Nanobody changes at a helical face of a sigma-70 region 2 protein

The binder covers a mostly helical surface of an RNA polymerase sigma-70 region 2 domain-containing protein from Acholeplasmatales. This surface combines aromatic and aliphatic side chains with several acidic ones and a lysine in a loop. All structures here are computed rather than measured, as is every verdict on whether a change strengthens, weakens or maintains binding.

Target sequence: MTSEDISLLKQKDEATFNEFYNKYHKLFFSIIYKTIKNFQVTEELVIDVFCKILEDLDQYRGGNFKYWCITIAKNMAYMYLRKVIQERQTMEKYVEMETTKTDDSDKPDTVSEELLTEIKAIVDGETYEIIIMHLVQNLKFREIAVTKNMTTSSVIGKYDRGIKKIRSRIDYESYR

Starting nanobody: EVQLVESGGGLVQAGGSLRLSCVASGIRSGRRIIAWYRQPPGNERDWVATIIRKYTMYADSVKGRFTVSRDNAKNTLYLQMNSLEPEDTATYYCWDWVADIWGQGTLVTVSS

Residues are numbered sequentially along each chain, not by an antibody scheme. Each design changes the binder, starting from the best design so far, and is compared with that design.

Design 1. R31Y replaces a CDR1 arginine that lies against target E44 and forms a salt bridge with it. Predicted binding is much weaker. No reliable bound arrangement emerges, and tyrosine may be a poor partner for the acidic side chain.

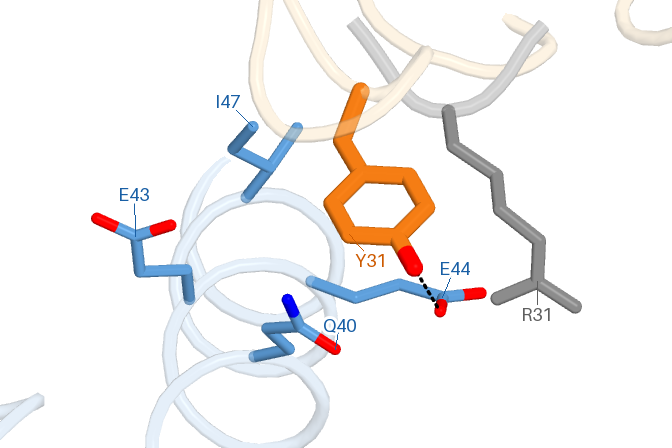
R31Y near target Q40, E43, E44 and I47, with the old side chain gray, the new one orange and target residues blue. Dashes in these pictures mark polar contacts in a single prediction; the discussion ignores those that don't recur across predictions.

Design 2. R53H changes the CDR2 arginine that pairs with target D48 and rests on C51. This is predicted to be strongly deleterious. The binder cannot be placed with confidence, plausibly because the shorter, mostly uncharged histidine cannot maintain the salt bridge.

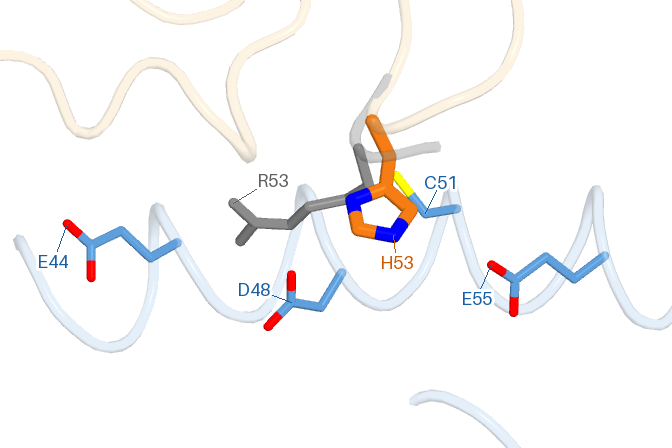
R53H with target E44, D48, C51 and E55.

Design 3. T56D alters a CDR2 threonine joined to target K12 by a backbone hydrogen bond. Predicted binding is greatly reduced, and the complex is poorly defined. Despite the nearby lysine, an added negative charge may suit this largely acidic surface badly.

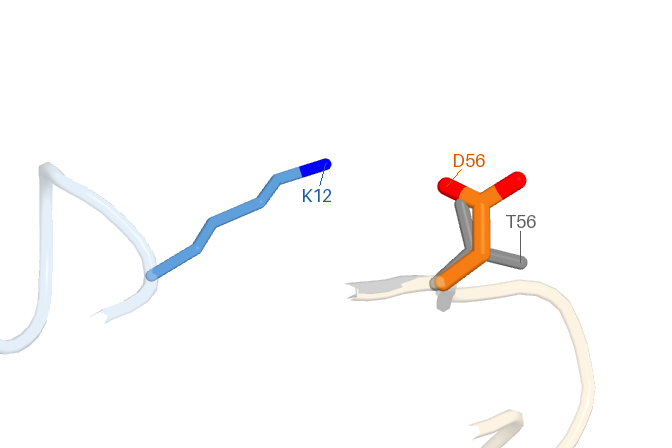
T56D beside target K12, overlaid on the earlier complex.

Design 4. R31F, Y55N, W97Y and D100G come together. Binder R31 pairs with target E44, Y55 in CDR2 covers target K12, L54 and E55, and W97 in CDR3 covers target F17, N18 and Y21, while D100 has no stable contact. Predicted binding is about unchanged, and the starting design stays. Y97 keeps the tryptophan's partners, N55 only grazes the target, and F31 and G100 make no lasting contact. Binder I52 trades target F17 for I47 and F50, and R53 reaches I47, while T56 loses its hydrogen bond and M57 leaves target E14. Gains and losses may cancel.

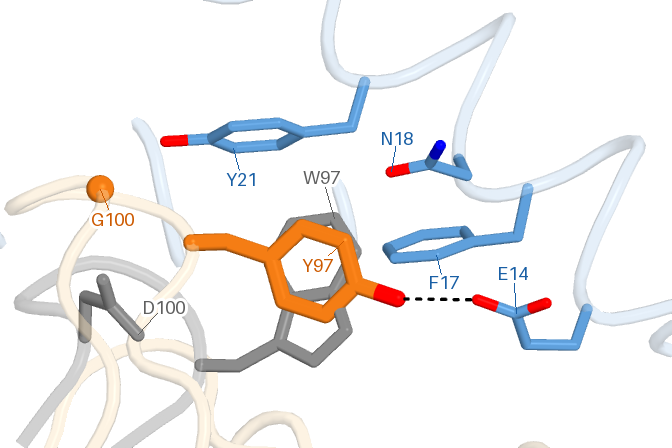
W97Y and D100G with target E14, F17, N18 and Y21.

Design 5. R31N puts a short, neutral amide in place of the arginine paired with target E44. Predicted binding is improved, and the change is carried forward. N31 still lies against E44 and now hydrogen-bonds to it. Binder R53 gains contact with target I47, and binder M57 with target F17. A compact polar group seems to satisfy E44 while letting CDR2 settle closer.

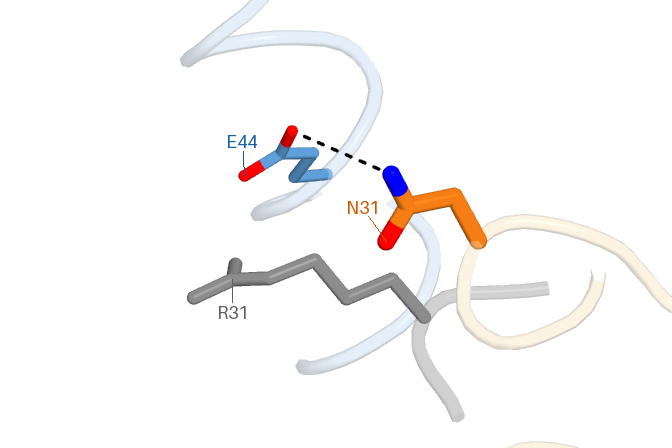
R31N beside target E44.

Design 6. R53S shortens the arginine that now pairs with target D48, rests on I47 and C51, and hydrogen-bonds to the E44 backbone. The result is far weaker predicted binding, with no dependable placement. Serine is probably too short to span those partners, and it offers no charge.

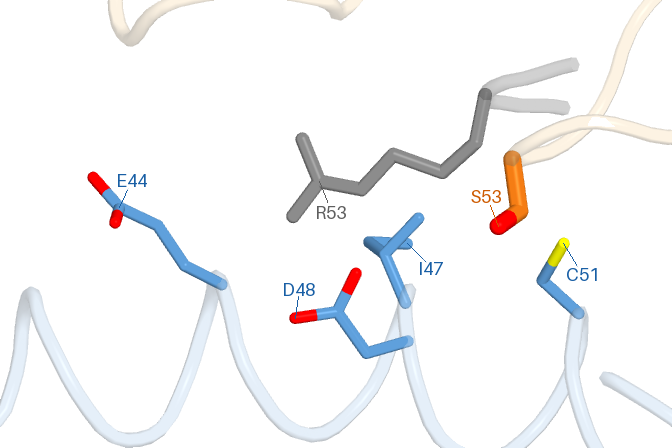
R53S overlaid on the earlier complex, with target E44, I47, D48 and C51.

Design 7. W97L exchanges the CDR3 tryptophan on target F17, N18 and Y21 for leucine. The change is predicted to be highly beneficial and joins R31N in the best design so far. Leucine keeps the same partners, and binder W95 gains contact with target N18, although M57 loses target E14. The smaller hydrophobic side chain may fit the aromatic patch while leaving room for W95 to approach.

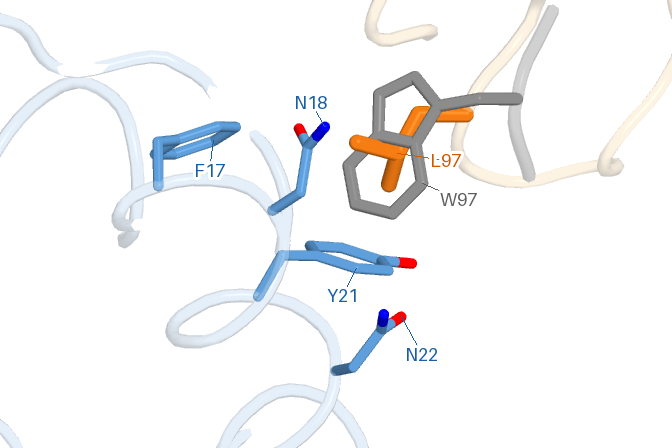
W97L with target F17, N18, Y21 and N22.

Design 8. R32E, I52A, Y55F and L97G span all three CDRs. Beforehand, R32 grazes target E43, I52 sits on target F17 and C51, Y55 on target K12, L54 and E55, and L97 on target F17, N18 and Y21. Predicted binding is sharply reduced. The binder docks differently, with F55 on target D48 and C51 and no stable contact from the other new residues. Trimming I52 and L97 may remove hydrophobic anchors, though no single change is isolated.

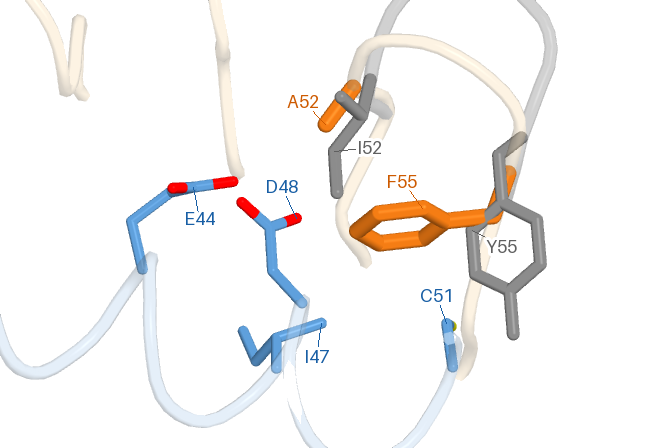
Y55F and I52A with target E44, I47, D48 and C51, the old binder overlaid on the new arrangement.

Design 9. S29L changes a CDR1 serine that has no lasting contact with the target. It is predicted to be neutral and is not kept. Leucine finds no partner either, which likely explains the result.

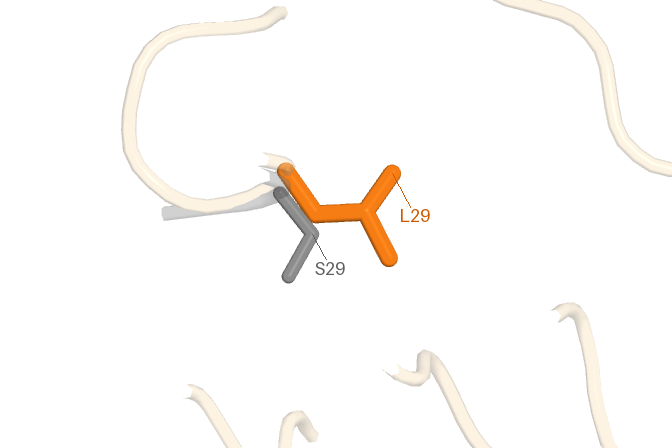
S29L, with no target residue close enough to draw.

Design 10. N31D, R53Y, Y55F and T56E replace the binder's partners for target E44 (N31), E44, I47, D48 and C51 (R53), K12, L54 and E55 (Y55), and K12 (T56). Together they are predicted to be strongly deleterious, and no clear complex results. Losing the arginine while adding two acids probably creates repulsion from the acidic surface.

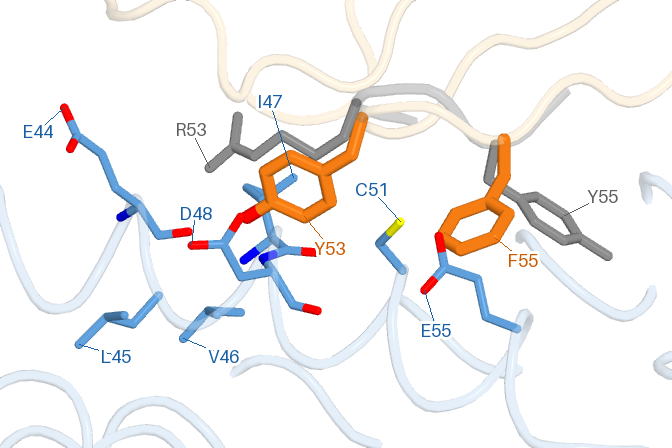
R53Y and Y55F overlaid on the earlier complex, near target E44, I47, D48, C51 and E55.

Design 11. I52W, Y55I, L97F and V98A reshape the packing on target F17 and C51 (I52), K12, L54 and E55 (Y55), F17, N18 and Y21 (L97), and Y21 (V98). Predicted binding is much weaker, and the binder's position is uncertain. Larger rings at 52 and 97 may crowd the interface, but their effects cannot be separated from the others.

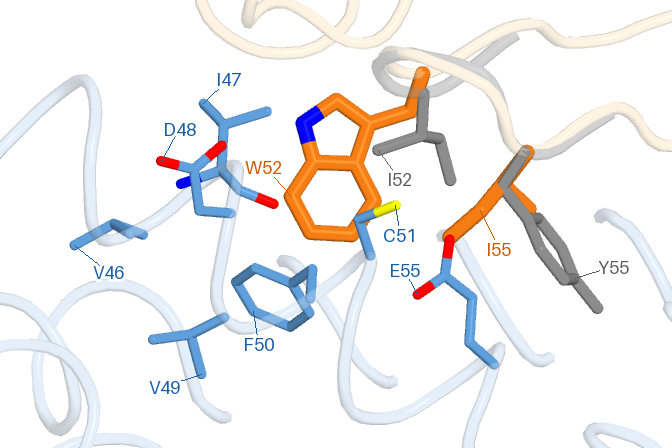
I52W and Y55I overlaid on the earlier complex, near target I47, F50, C51 and E55.

Design 12. R32H, I33V, I52V and L97Y are combined. R32 brushes target E43, while the other three surround target F17, with I33 also on target Y21 and I47, I52 on C51, and L97 on N18 and Y21. Predicted binding is greatly reduced. Without a reliable complex the cause is unclear, though shortening both isoleucines while enlarging position 97 could spoil their joint fit.

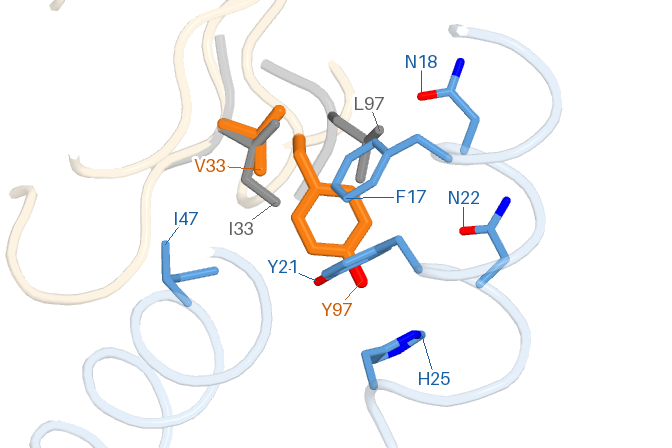
L97Y and I33V overlaid on the earlier complex, near target F17, N18, Y21 and I47.

Design 13. D100Q removes the charge from a CDR3 residue with no stable target contact. Predicted binding is essentially unchanged, so D100 stays. Q100 just reaches target N22, while the N31 hydrogen bond to target E44 and the W95 contact with target N18 disappear, suggesting that neither is indispensable.

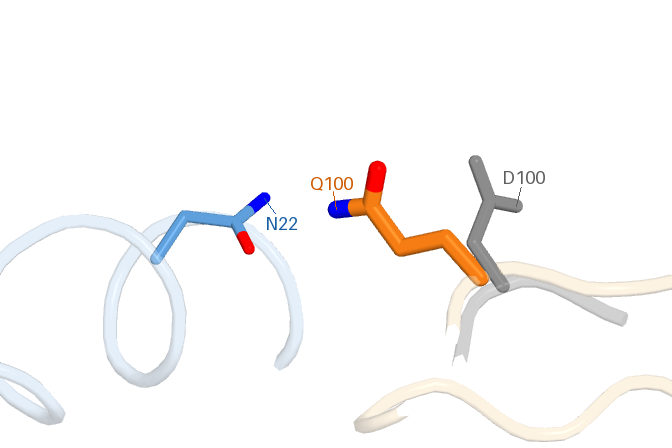
D100Q beside target N22.

Design 14. M57Y places a ring where a CDR2 methionine rests on target K12. The change is predicted to be highly deleterious. Y57 still meets that lysine and binder Y55 gains a hydrogen bond to it, but N31 and T56 lose their hydrogen bonds, and I52 moves from target F17 to I47 and F50. The rigid ring may displace CDR2, although a similar shift is tolerated in design 4, so the contacts do not fully explain the loss.

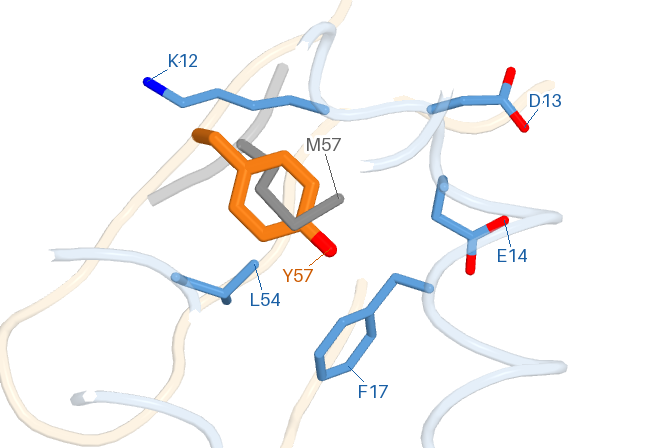
M57Y with target K12, D13, E14, F17 and L54.

Design 15. R53F substitutes phenylalanine for the arginine that engages target E44, I47, D48 and C51. Predicted binding is far weaker, with no trustworthy docking. Taken with histidine and serine, this suggests that the position needs arginine's charge and reach, which bulk cannot replace.

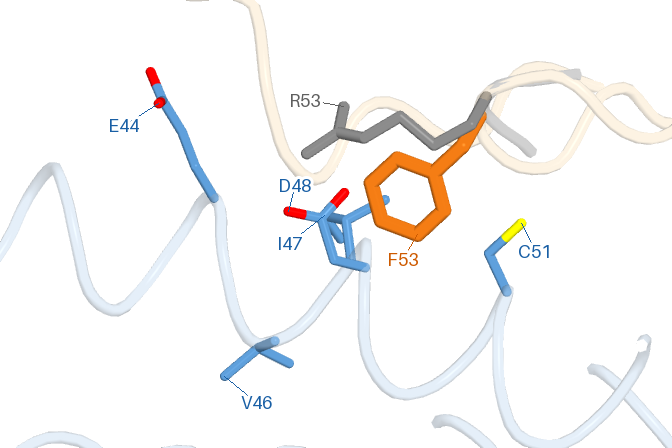
R53F overlaid on the earlier complex, near target E44, I47, D48 and C51.

Design 16. T56K adds a positive charge at the residue with a backbone hydrogen bond to target K12. The predicted effect is neutral, and the change is not kept. K56 only brushes K12, so that bond appears dispensable, which points to the acidic side chain as the problem in T56D.

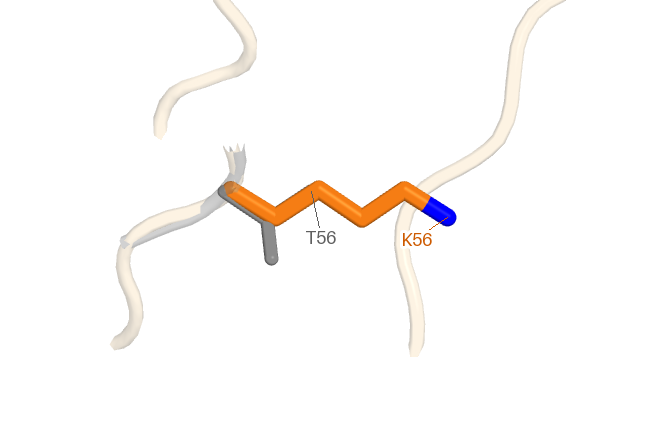
T56K, with no target residue near enough to show.

Design 17. S29L, R32H, T56L and A99S are made together. S29 and A99 (CDR3) lack stable contacts, R32 grazes target E43, and T56 has its backbone bond to target K12. Predicted binding is stronger, and all four are kept. H32 lightly touches target I47 and L56 target K12, while L29 and S99 have no steady partner. Binder framework residue Y37 now lies against target E14 and hydrogen-bonds to N18, and binder V98 leaves target Y21. The gain may come indirectly from how the binder sits, and no one change can be credited.

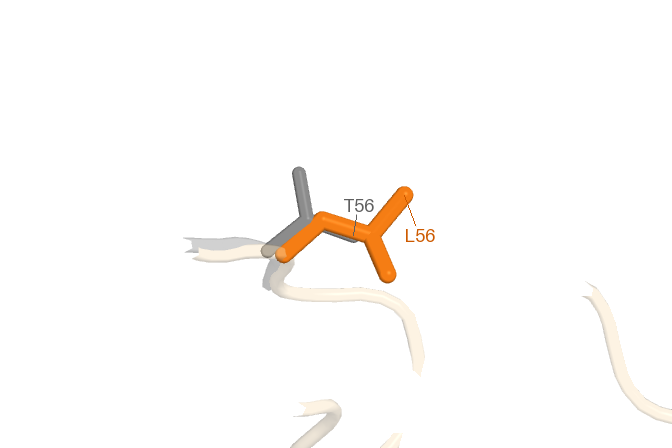
T56L, with no target residue close enough to draw.

The overall best is design 17, carrying S29L, R31N, R32H, T56L, W97L and A99S. Its interface is modelled with confidence, and its predicted binding is much stronger than at the start.

Final nanobody: EVQLVESGGGLVQAGGSLRLSCVASGIRLGNHIIAWYRQPPGNERDWVATIIRKYLMYADSVKGRFTVSRDNAKNTLYLQMNSLEPEDTATYYCWDLVSDIWGQGTLVTVSS

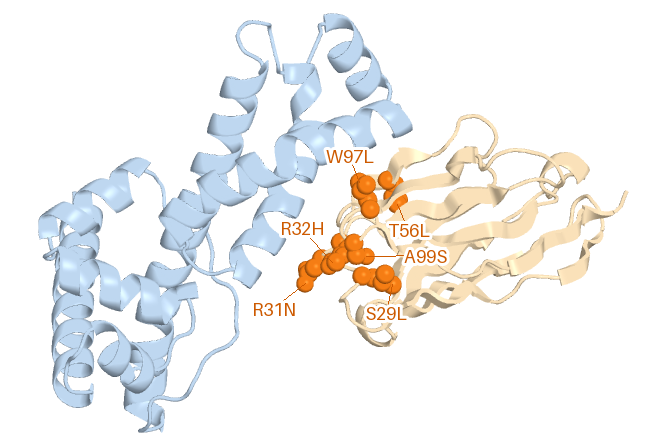
The whole final complex, with the target pale blue, the binder pale orange and side chains that differ from the start as orange spheres.

Against this target, the predictions favor arginine at binder position 53 to pair with target D48, a small neutral amide at 31 facing target E44, and leucine over tryptophan at 97 against target Y21. The best design also keeps isoleucines at 33 and 52 around target F17, and Y55 and a flexible M57 on target K12. Binder Y37, W47 and W95 supply aromatic contacts around target E14 and N18. Positions 29 and 100 appear tolerant, and 56 accepts lysine or, alongside other changes, leucine. The predictions disfavor replacing R53, an acid at 56, tyrosine at 31 or 57, and resizing several central hydrophobic side chains at once.